Student: The target is a phasin family protein from Kordiimonadales.

Target sequence: MATKAEASVEKKIEEATEKMTADLKKGFEAFADFFKTPKLDVTSVIEFQKKNIEAAVEANKIAFEGAKAAAQAQIDMTKDAVAKFNDAATEVFSTKSPESSVTKGYEVAQKMFQSNLKGYREVTDLVIASNQKAVAVLQARYTAGVEELKASA

Starting minibinder: SNHFFFNDPYADYFREPNKYYADEITDALKKVTKKAEKKTDDKDVKKKIKKLGKKTKKIIDDLAESAEINPQFIVTLILIIFLLAIVKLLASKN

The predicted pose of the binder on its target:
């Protein structure tokens, strides 16, 4: 179920997609200038542009889904961090001596740090993987587009 | 600045998580601070614990207000430092 924040981001991504489409058209114009050929017909140009737009849309969807996943993981990490902080305090405050409190304090601090580091890595890995996949889609389309223009020469 | 190529869309999307984050963590911080105050009869130690809790809350609130990229890792490190400081204060006289 989409939230108000998700709907707002989706609209902004749609606007960015429109801008990306315009930028791709500019890139196509510059590329066409390098390979000026009378063999390109209108149908081939339309299909070429359509594939470029579709790749841009797919890359934007992948990036947005990755951002959504990262935000949800951060919410989950917060819940876990709060629970672990409360548990750590309870363990430390349940000790009977200052020496036990210090020893337990270091133990729970280490547990909290390890959990925090694991969560940070999970969120970071989600963002990196999503961005790499989006870039790969664009790179694949660029490579395919170059081959298509070569074949039509 | 942020970590994404799409500056505007992601800034708005992270706004709600940052608020949830700060509210949940500072609520837990307040509760733990009060529990720590009850662990000592020393008025000077209680005062230091209370001041530490207020200072920690301000740092977390400031991070949540200023961050466009969620400060989650840093805020949790601050909680760990807070907990260790509490342990030191409670152990310092005995």
């Amino acid at each position: 179920m989409a939230t108000k924040a998700e709907a707002s981001v989706e609209k902004k991504i749609e606007e960015a997609t429109e801008k990306m489409t315009a930028d791709l058209k500019k890139g196509f114009e510059a590329f066409a200038d390098f390979f000026k050929t009378p063999k390109l017909d209108v149908t081939s140009v339309i299909e070429f542009q359509k594939k470029n737009i579709e790749a841009a849309v797919e890359a934007n969807k992948i990036a947005f889904e990755g951002a959504k996943a990262a935000a949800q993981a951060q919410i989950d990490m917060t819940k876990d961090a709060v629970a672990k902080f409360n548990d750590a305090a309870t363990e430390v405050f349940s000790t009977k001596s200052p020496e036990s409190s210090v020893t337990k304090g270091y133990e729970v601090a280490q547990k909290m740090f390890q959990s925090n580091l694991k969560g940070y890595r999970e969120v970071t890995d989600l963002v990196i993987a999503s961005n790499q996949k989006a870039v790969a889609v664009l790179q694949a389309r660029y490579t395919a587009g170059v081959e298509e223009l070569k074949a039509s020469a | 600045s942020n970590h994404f190529f799409f500056n505007d869309p992601y800034a708005d999307y992270f706004r709600e998580p940052n608020k949830y984050y700060a509210d949940e963590i500072t609520d837990a911080l307040k509760k733990v601070t009060k529990k720590a105050e009850k662990k000592t009869d020393d008025k000077d130690v209680k005062k230091k614990i209370k001041k530490l809790g207020k200072k920690t809350k301000k740092i977390i609130d400031d991070l949540a207000e200023s961050a466009e990229i969620n400060p989650q890792f840093i805020v949790t490190l601050i909680l760990i430092i807070f907990l260790l400081a509490i342990v030191k204060l409670l152990a310092s006289k005995n």

Tutor: All the structures and binding outcomes here are computed predictions, not measurements.

Student: Is predicted binding better after editing the binder from Y to L at position 13 and I to L at position 86?

Tutor: Not better; about the same. L13 keeps target K68, loses A71 and reaches V9, F64 and A67, while L86 still touches target F93. The starting design remains the current lead.

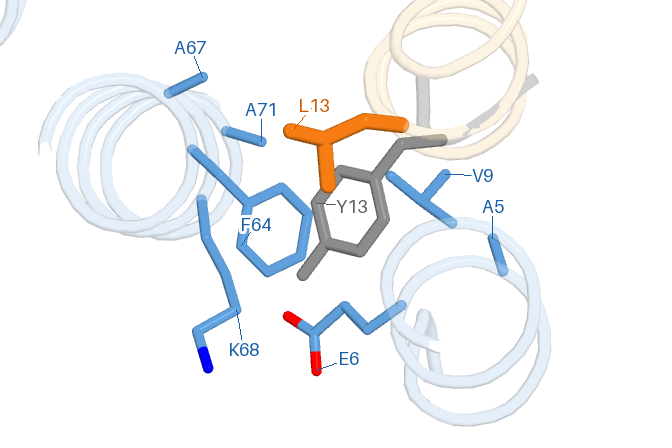
Y to L at position 13 near target V9, F64 and K68, with the old side chain gray, the new orange and the target blue. These views use one predicted model apiece and draw its polar contacts as dashes; a bond that most other predictions lack is treated as absent in the text.

Student: Can K to E at position 35 be regarded as beneficial for modeled binding?

Tutor: No, it is inconsequential. Both residues lie against target F93, probably using their carbon stems, so the charge seems to matter little.

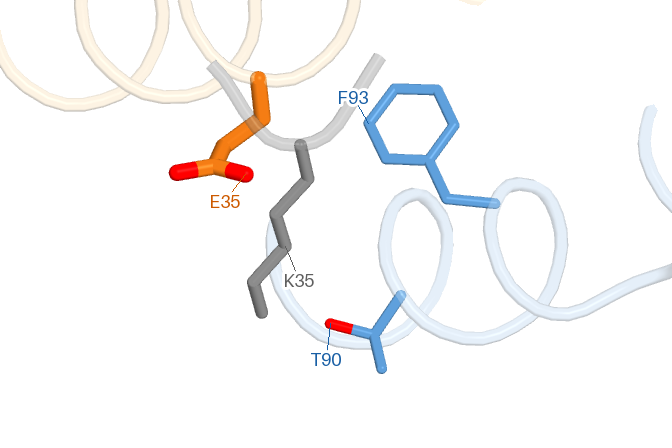
K to E at position 35, beside target T90 and F93.

Student: Is predicted binding diminished with P to S at position 17 and L to F at position 83?

Tutor: No, it is essentially undiminished. P17 only grazes target A71, whereas S17 hydrogen-bonds to Q74. F83 trades target A89 for F85, V92 and G105, but binder V87 loses V92. The gains and losses may cancel.

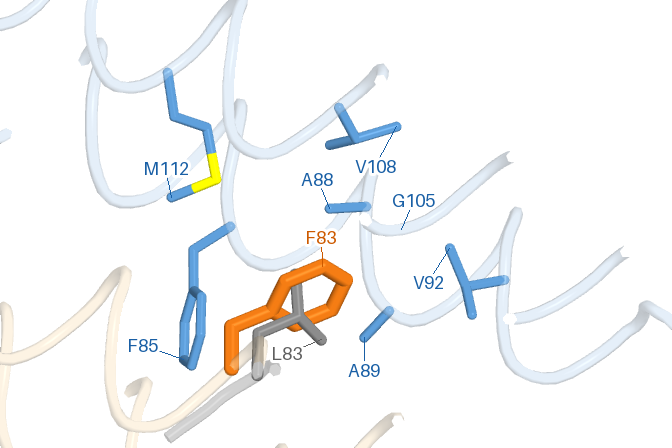
L to F at position 83, among target F85, A88, V92 and G105.

Student: With P to V at position 17 and P to A at position 71, does the modeled binder become less sticky?

Tutor: No, it is predicted to be stickier, and becomes the current lead. V17, in the first helix, settles against target A71 as binder F14 loses that contact. Position 71, in the third helix, has no steady partner either way. Removing prolines may help both helices, but neither edit can be credited alone.

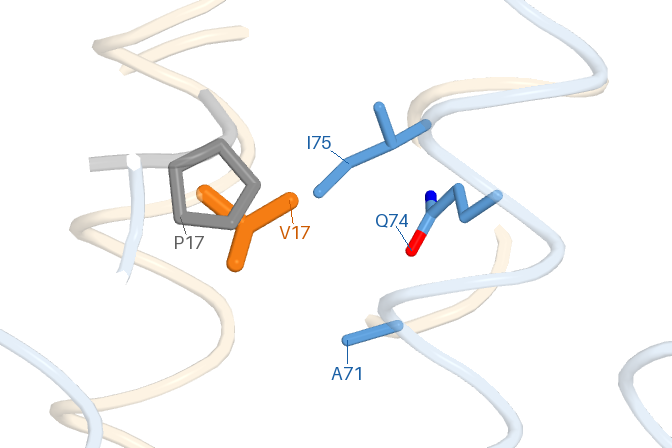
P to V at position 17, near target A71, Q74 and I75.

Student: Say whether F to T at position 6 with E to L at position 24 raises predicted binding.

Tutor: It doesn't; binding is flat. E24 only brushes target V82, while L24 rests on T78. However, T6 loses the phenylalanine's contact with target N60, so a gain could be masking a loss.

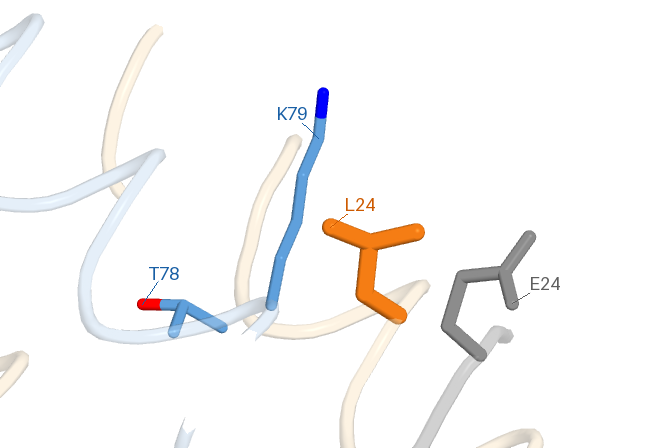
E to L at position 24, near target T78 and K79.

Student: True or false: with E to D at position 16 and L to A at position 29, predicted binding is less tight than the current lead's.

Tutor: False; it is roughly equal. D16 forms a new salt bridge with target K12, and position 29 scarcely reaches target F85 either way. The added charge pair brings no evident benefit in this candidate.

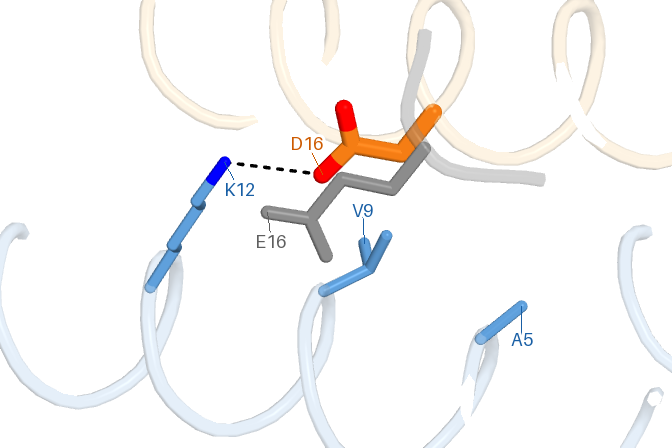
E to D at position 16, near target A5, V9 and K12.

Student: Is predicted binding better after L to D at position 79?

Tutor: No, it's far worse. L79, in the third helix, sits against target F85. The candidate cannot be placed reliably, so its contacts are unknown, but burying a charge beside an aromatic ring is probably costly.

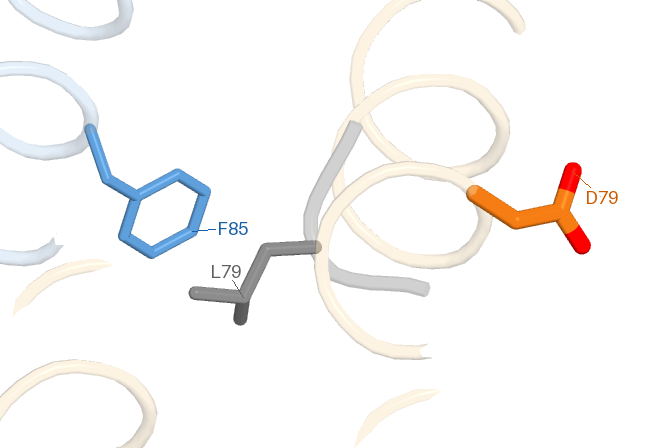
L to D at position 79, laid onto the earlier design's pose beside target F85.

Student: Are F to T at position 6 and V to Y at position 32 beneficial for modeled binding?

Tutor: No, together they are detrimental, and the binding arrangement is uncertain. In the current lead, F6 touches target N60, and V32 nestles among F85, A89 and F93. Since T6 also appears in a neutral candidate, I suspect tyrosine's bulk, though that edit isn't isolated.

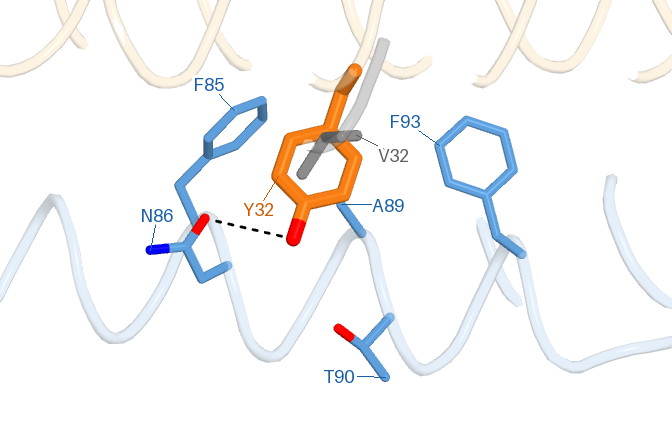
V to Y at position 32, with target F85, A89 and F93.

Student: Is predicted binding diminished by I to W at position 80?

Tutor: Yes, diminished. I80 fits against target A109, M112 and F113. No dependable arrangement emerges with tryptophan, whose large rings may not fit that hydrophobic patch.

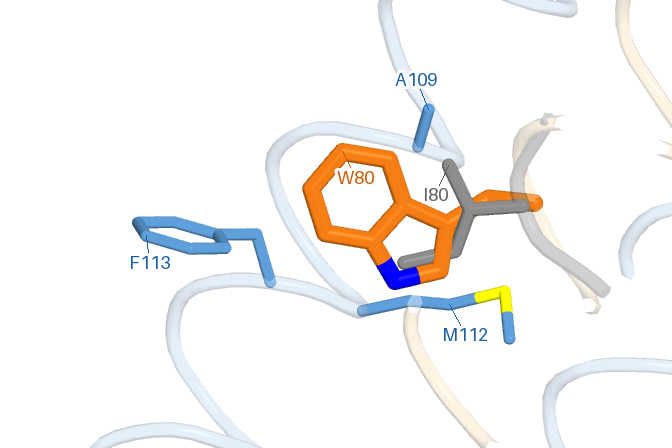
I to W at position 80, with target A109, M112 and F113.

Student: With E to I at position 24, is the binder expected to be less sticky?

Tutor: No, stickier in the prediction, so this is now the current lead. Where glutamate hardly reaches target V82, isoleucine contacts both T78 and V82. That nonpolar fit seems to outweigh contacts lost with target L117, Y120 and V123. The earlier leucine reaches only T78, so shape may matter too.

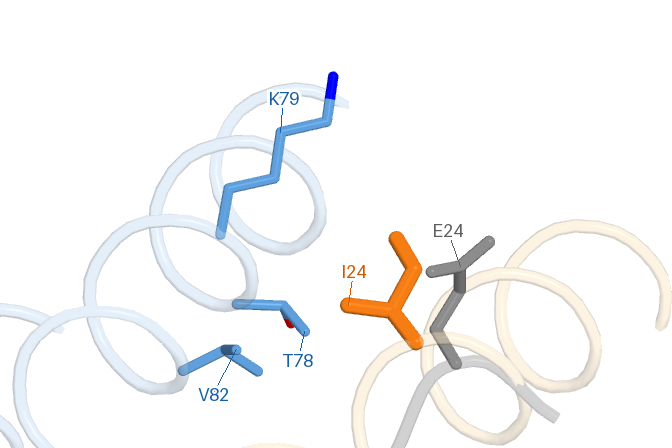
E to I at position 24, near target T78, K79 and V82.

Student: Say whether K to Q at position 39 with L to F at position 79 raises predicted binding.

Tutor: It doesn't; it lowers it sharply. Q39 still touches target F93, but its hydrogen bond moves from that residue's backbone to T95's. F79 adds target M112 to F85, while binder V17, I25 and A28 lose contacts. The larger ring may push the first helix away, though either edit could contribute.

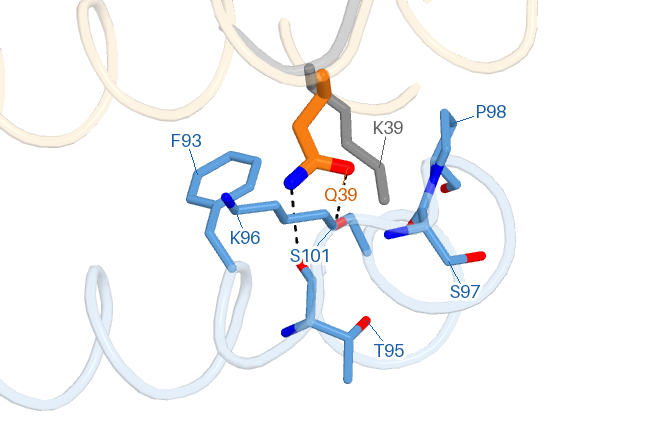
K to Q at position 39, near target F93 and T95, with the old binder laid onto the new pose.

Student: True or false: Y to I at position 21 gives looser predicted binding than the current lead.

Tutor: False; it is tighter, and the edit is kept. I21 retains target T78 and adds Q74. Binder Q72 also gains T78 and a backbone hydrogen bond to Q74, so the smaller side chain may let its neighbors settle closer.

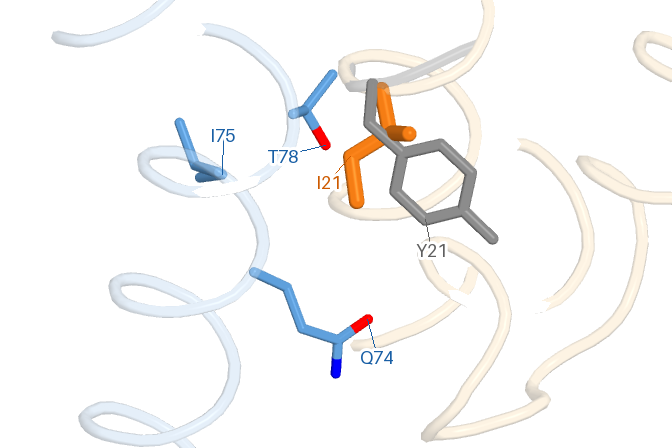
Y to I at position 21, near target Q74, I75 and T78, with the old binder laid onto the new pose.

Student: Is predicted binding better after I to V at position 24 and A to G at position 91?

Tutor: No, it's worse. V24 still meets target T78, but G91 has little of alanine's contact with P98, and binder I21 loses Q74. Both edits remove nonpolar surface, and glycine can loosen a helix, so either may be responsible.

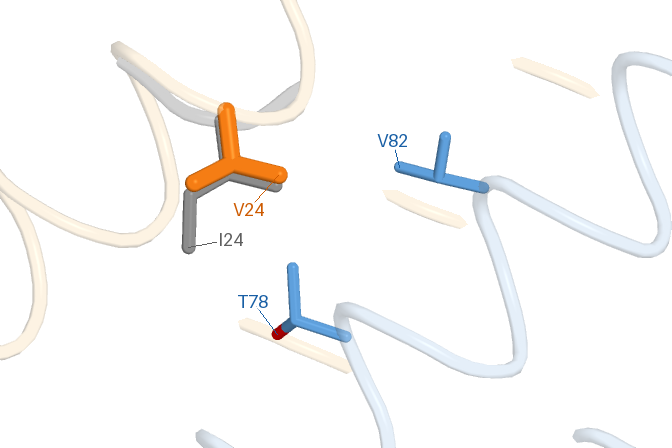
I to V at position 24, near target T78 and V82.

Student: Do P to I at position 9 and Y to E at position 20 benefit modeled binding?

Tutor: Yes, the pair is beneficial and joins the current lead. P9 has no steady partner, whereas I9 touches target V9 and K12. Binder Y10 and Y13 also gain contacts near the target's N-terminus, and E20 preserves tyrosine's contact with target I75. The new contacts suggest a role for I9, but the two effects aren't separated.

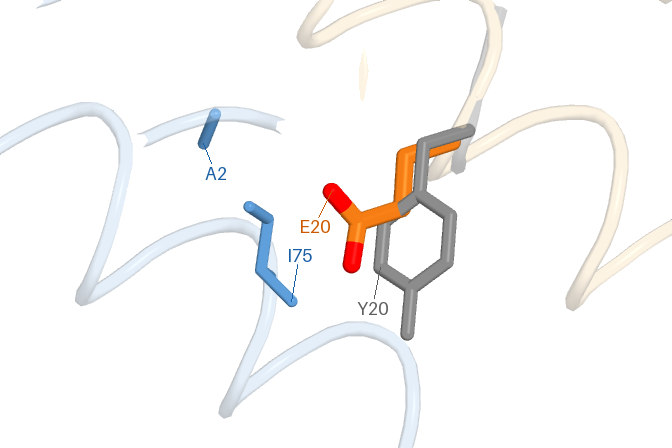
Y to E at position 20, near target A2 and I75, with the old binder laid onto the new pose.

Student: Is predicted binding diminished by K to L at position 39?

Tutor: No, it is about level. Leucine still lies against target F93 but loses the hydrogen bond to its backbone, so that bond appears dispensable. K39 stays.

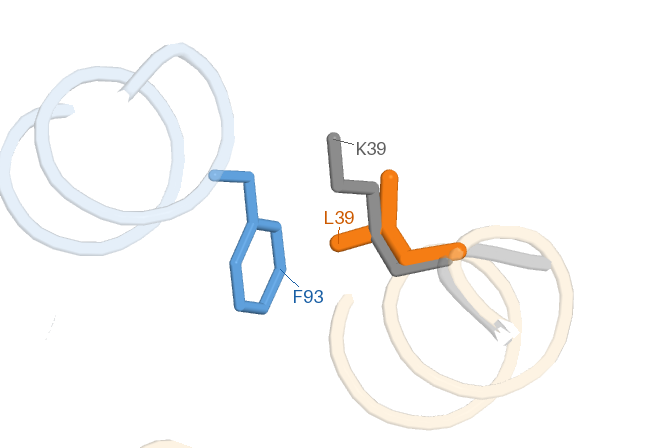
K to L at position 39, beside target F93.

Student: With I to L at position 9, is the binder expected to be less sticky?

Tutor: No, about equally sticky in the prediction. L9 keeps target K12 and exchanges V9 for I13, so either nonpolar shape seems to serve. The current lead keeps I9.

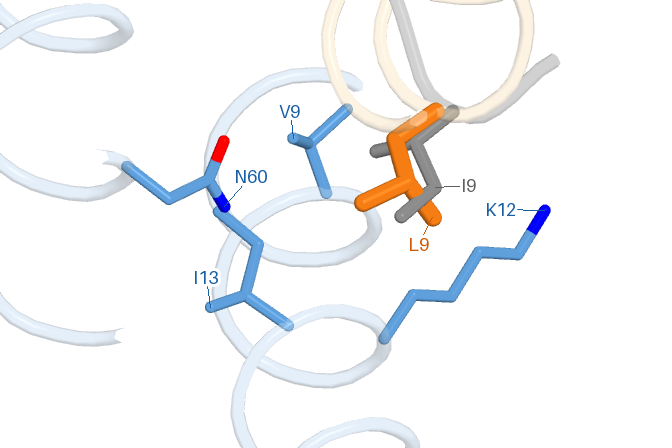
I to L at position 9, near target V9, K12 and I13.

Student: Which design is best overall?

Tutor: The current lead, carrying I9, V17, E20, I21, I24 and A71. It is predicted to bind far better than the starting design, with a confidently modeled interface.

Final sequence: SNHFFFNDIYADYFREVNKEIADIITDALKKVTKKAEKKTDDKDVKKKIKKLGKKTKKIIDDLAESAEINAQFIVTLILIIFLLAIVKLLASKN

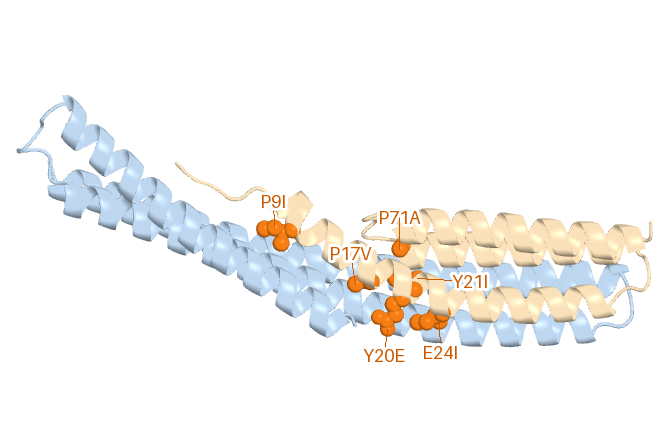
The final complex, with the target pale blue, the binder pale orange and side chains that differ from the start as orange spheres.

Student: What does this target want from a binder?

Tutor: The predictions favor two helices presenting well-fitted nonpolar side chains. In the first, binder V17, I21 and I24 follow the target from A71 to K79, with isoleucine at 21 and 24 the best-supported choices. Binder I9, Y10 and Y13 extend the interface to the target's N-terminal helix, and V32 sits among target F85, A89 and F93.

In the third helix, the predictions favor keeping L79 against target F85 and I80 against A109, M112 and F113. Binder Q72 and F73 add hydrogen bonds around target Q74 and N116. Positions 35 and 39 are more forgiving, and an extra polar contact doesn't necessarily help.

Avoid aspartate at 79 and tryptophan at 80. On evidence from paired edits only, also be wary of aromatic rings at 32 and 79, smaller residues at 24 and 91, and prolines at 9, 17 and 71.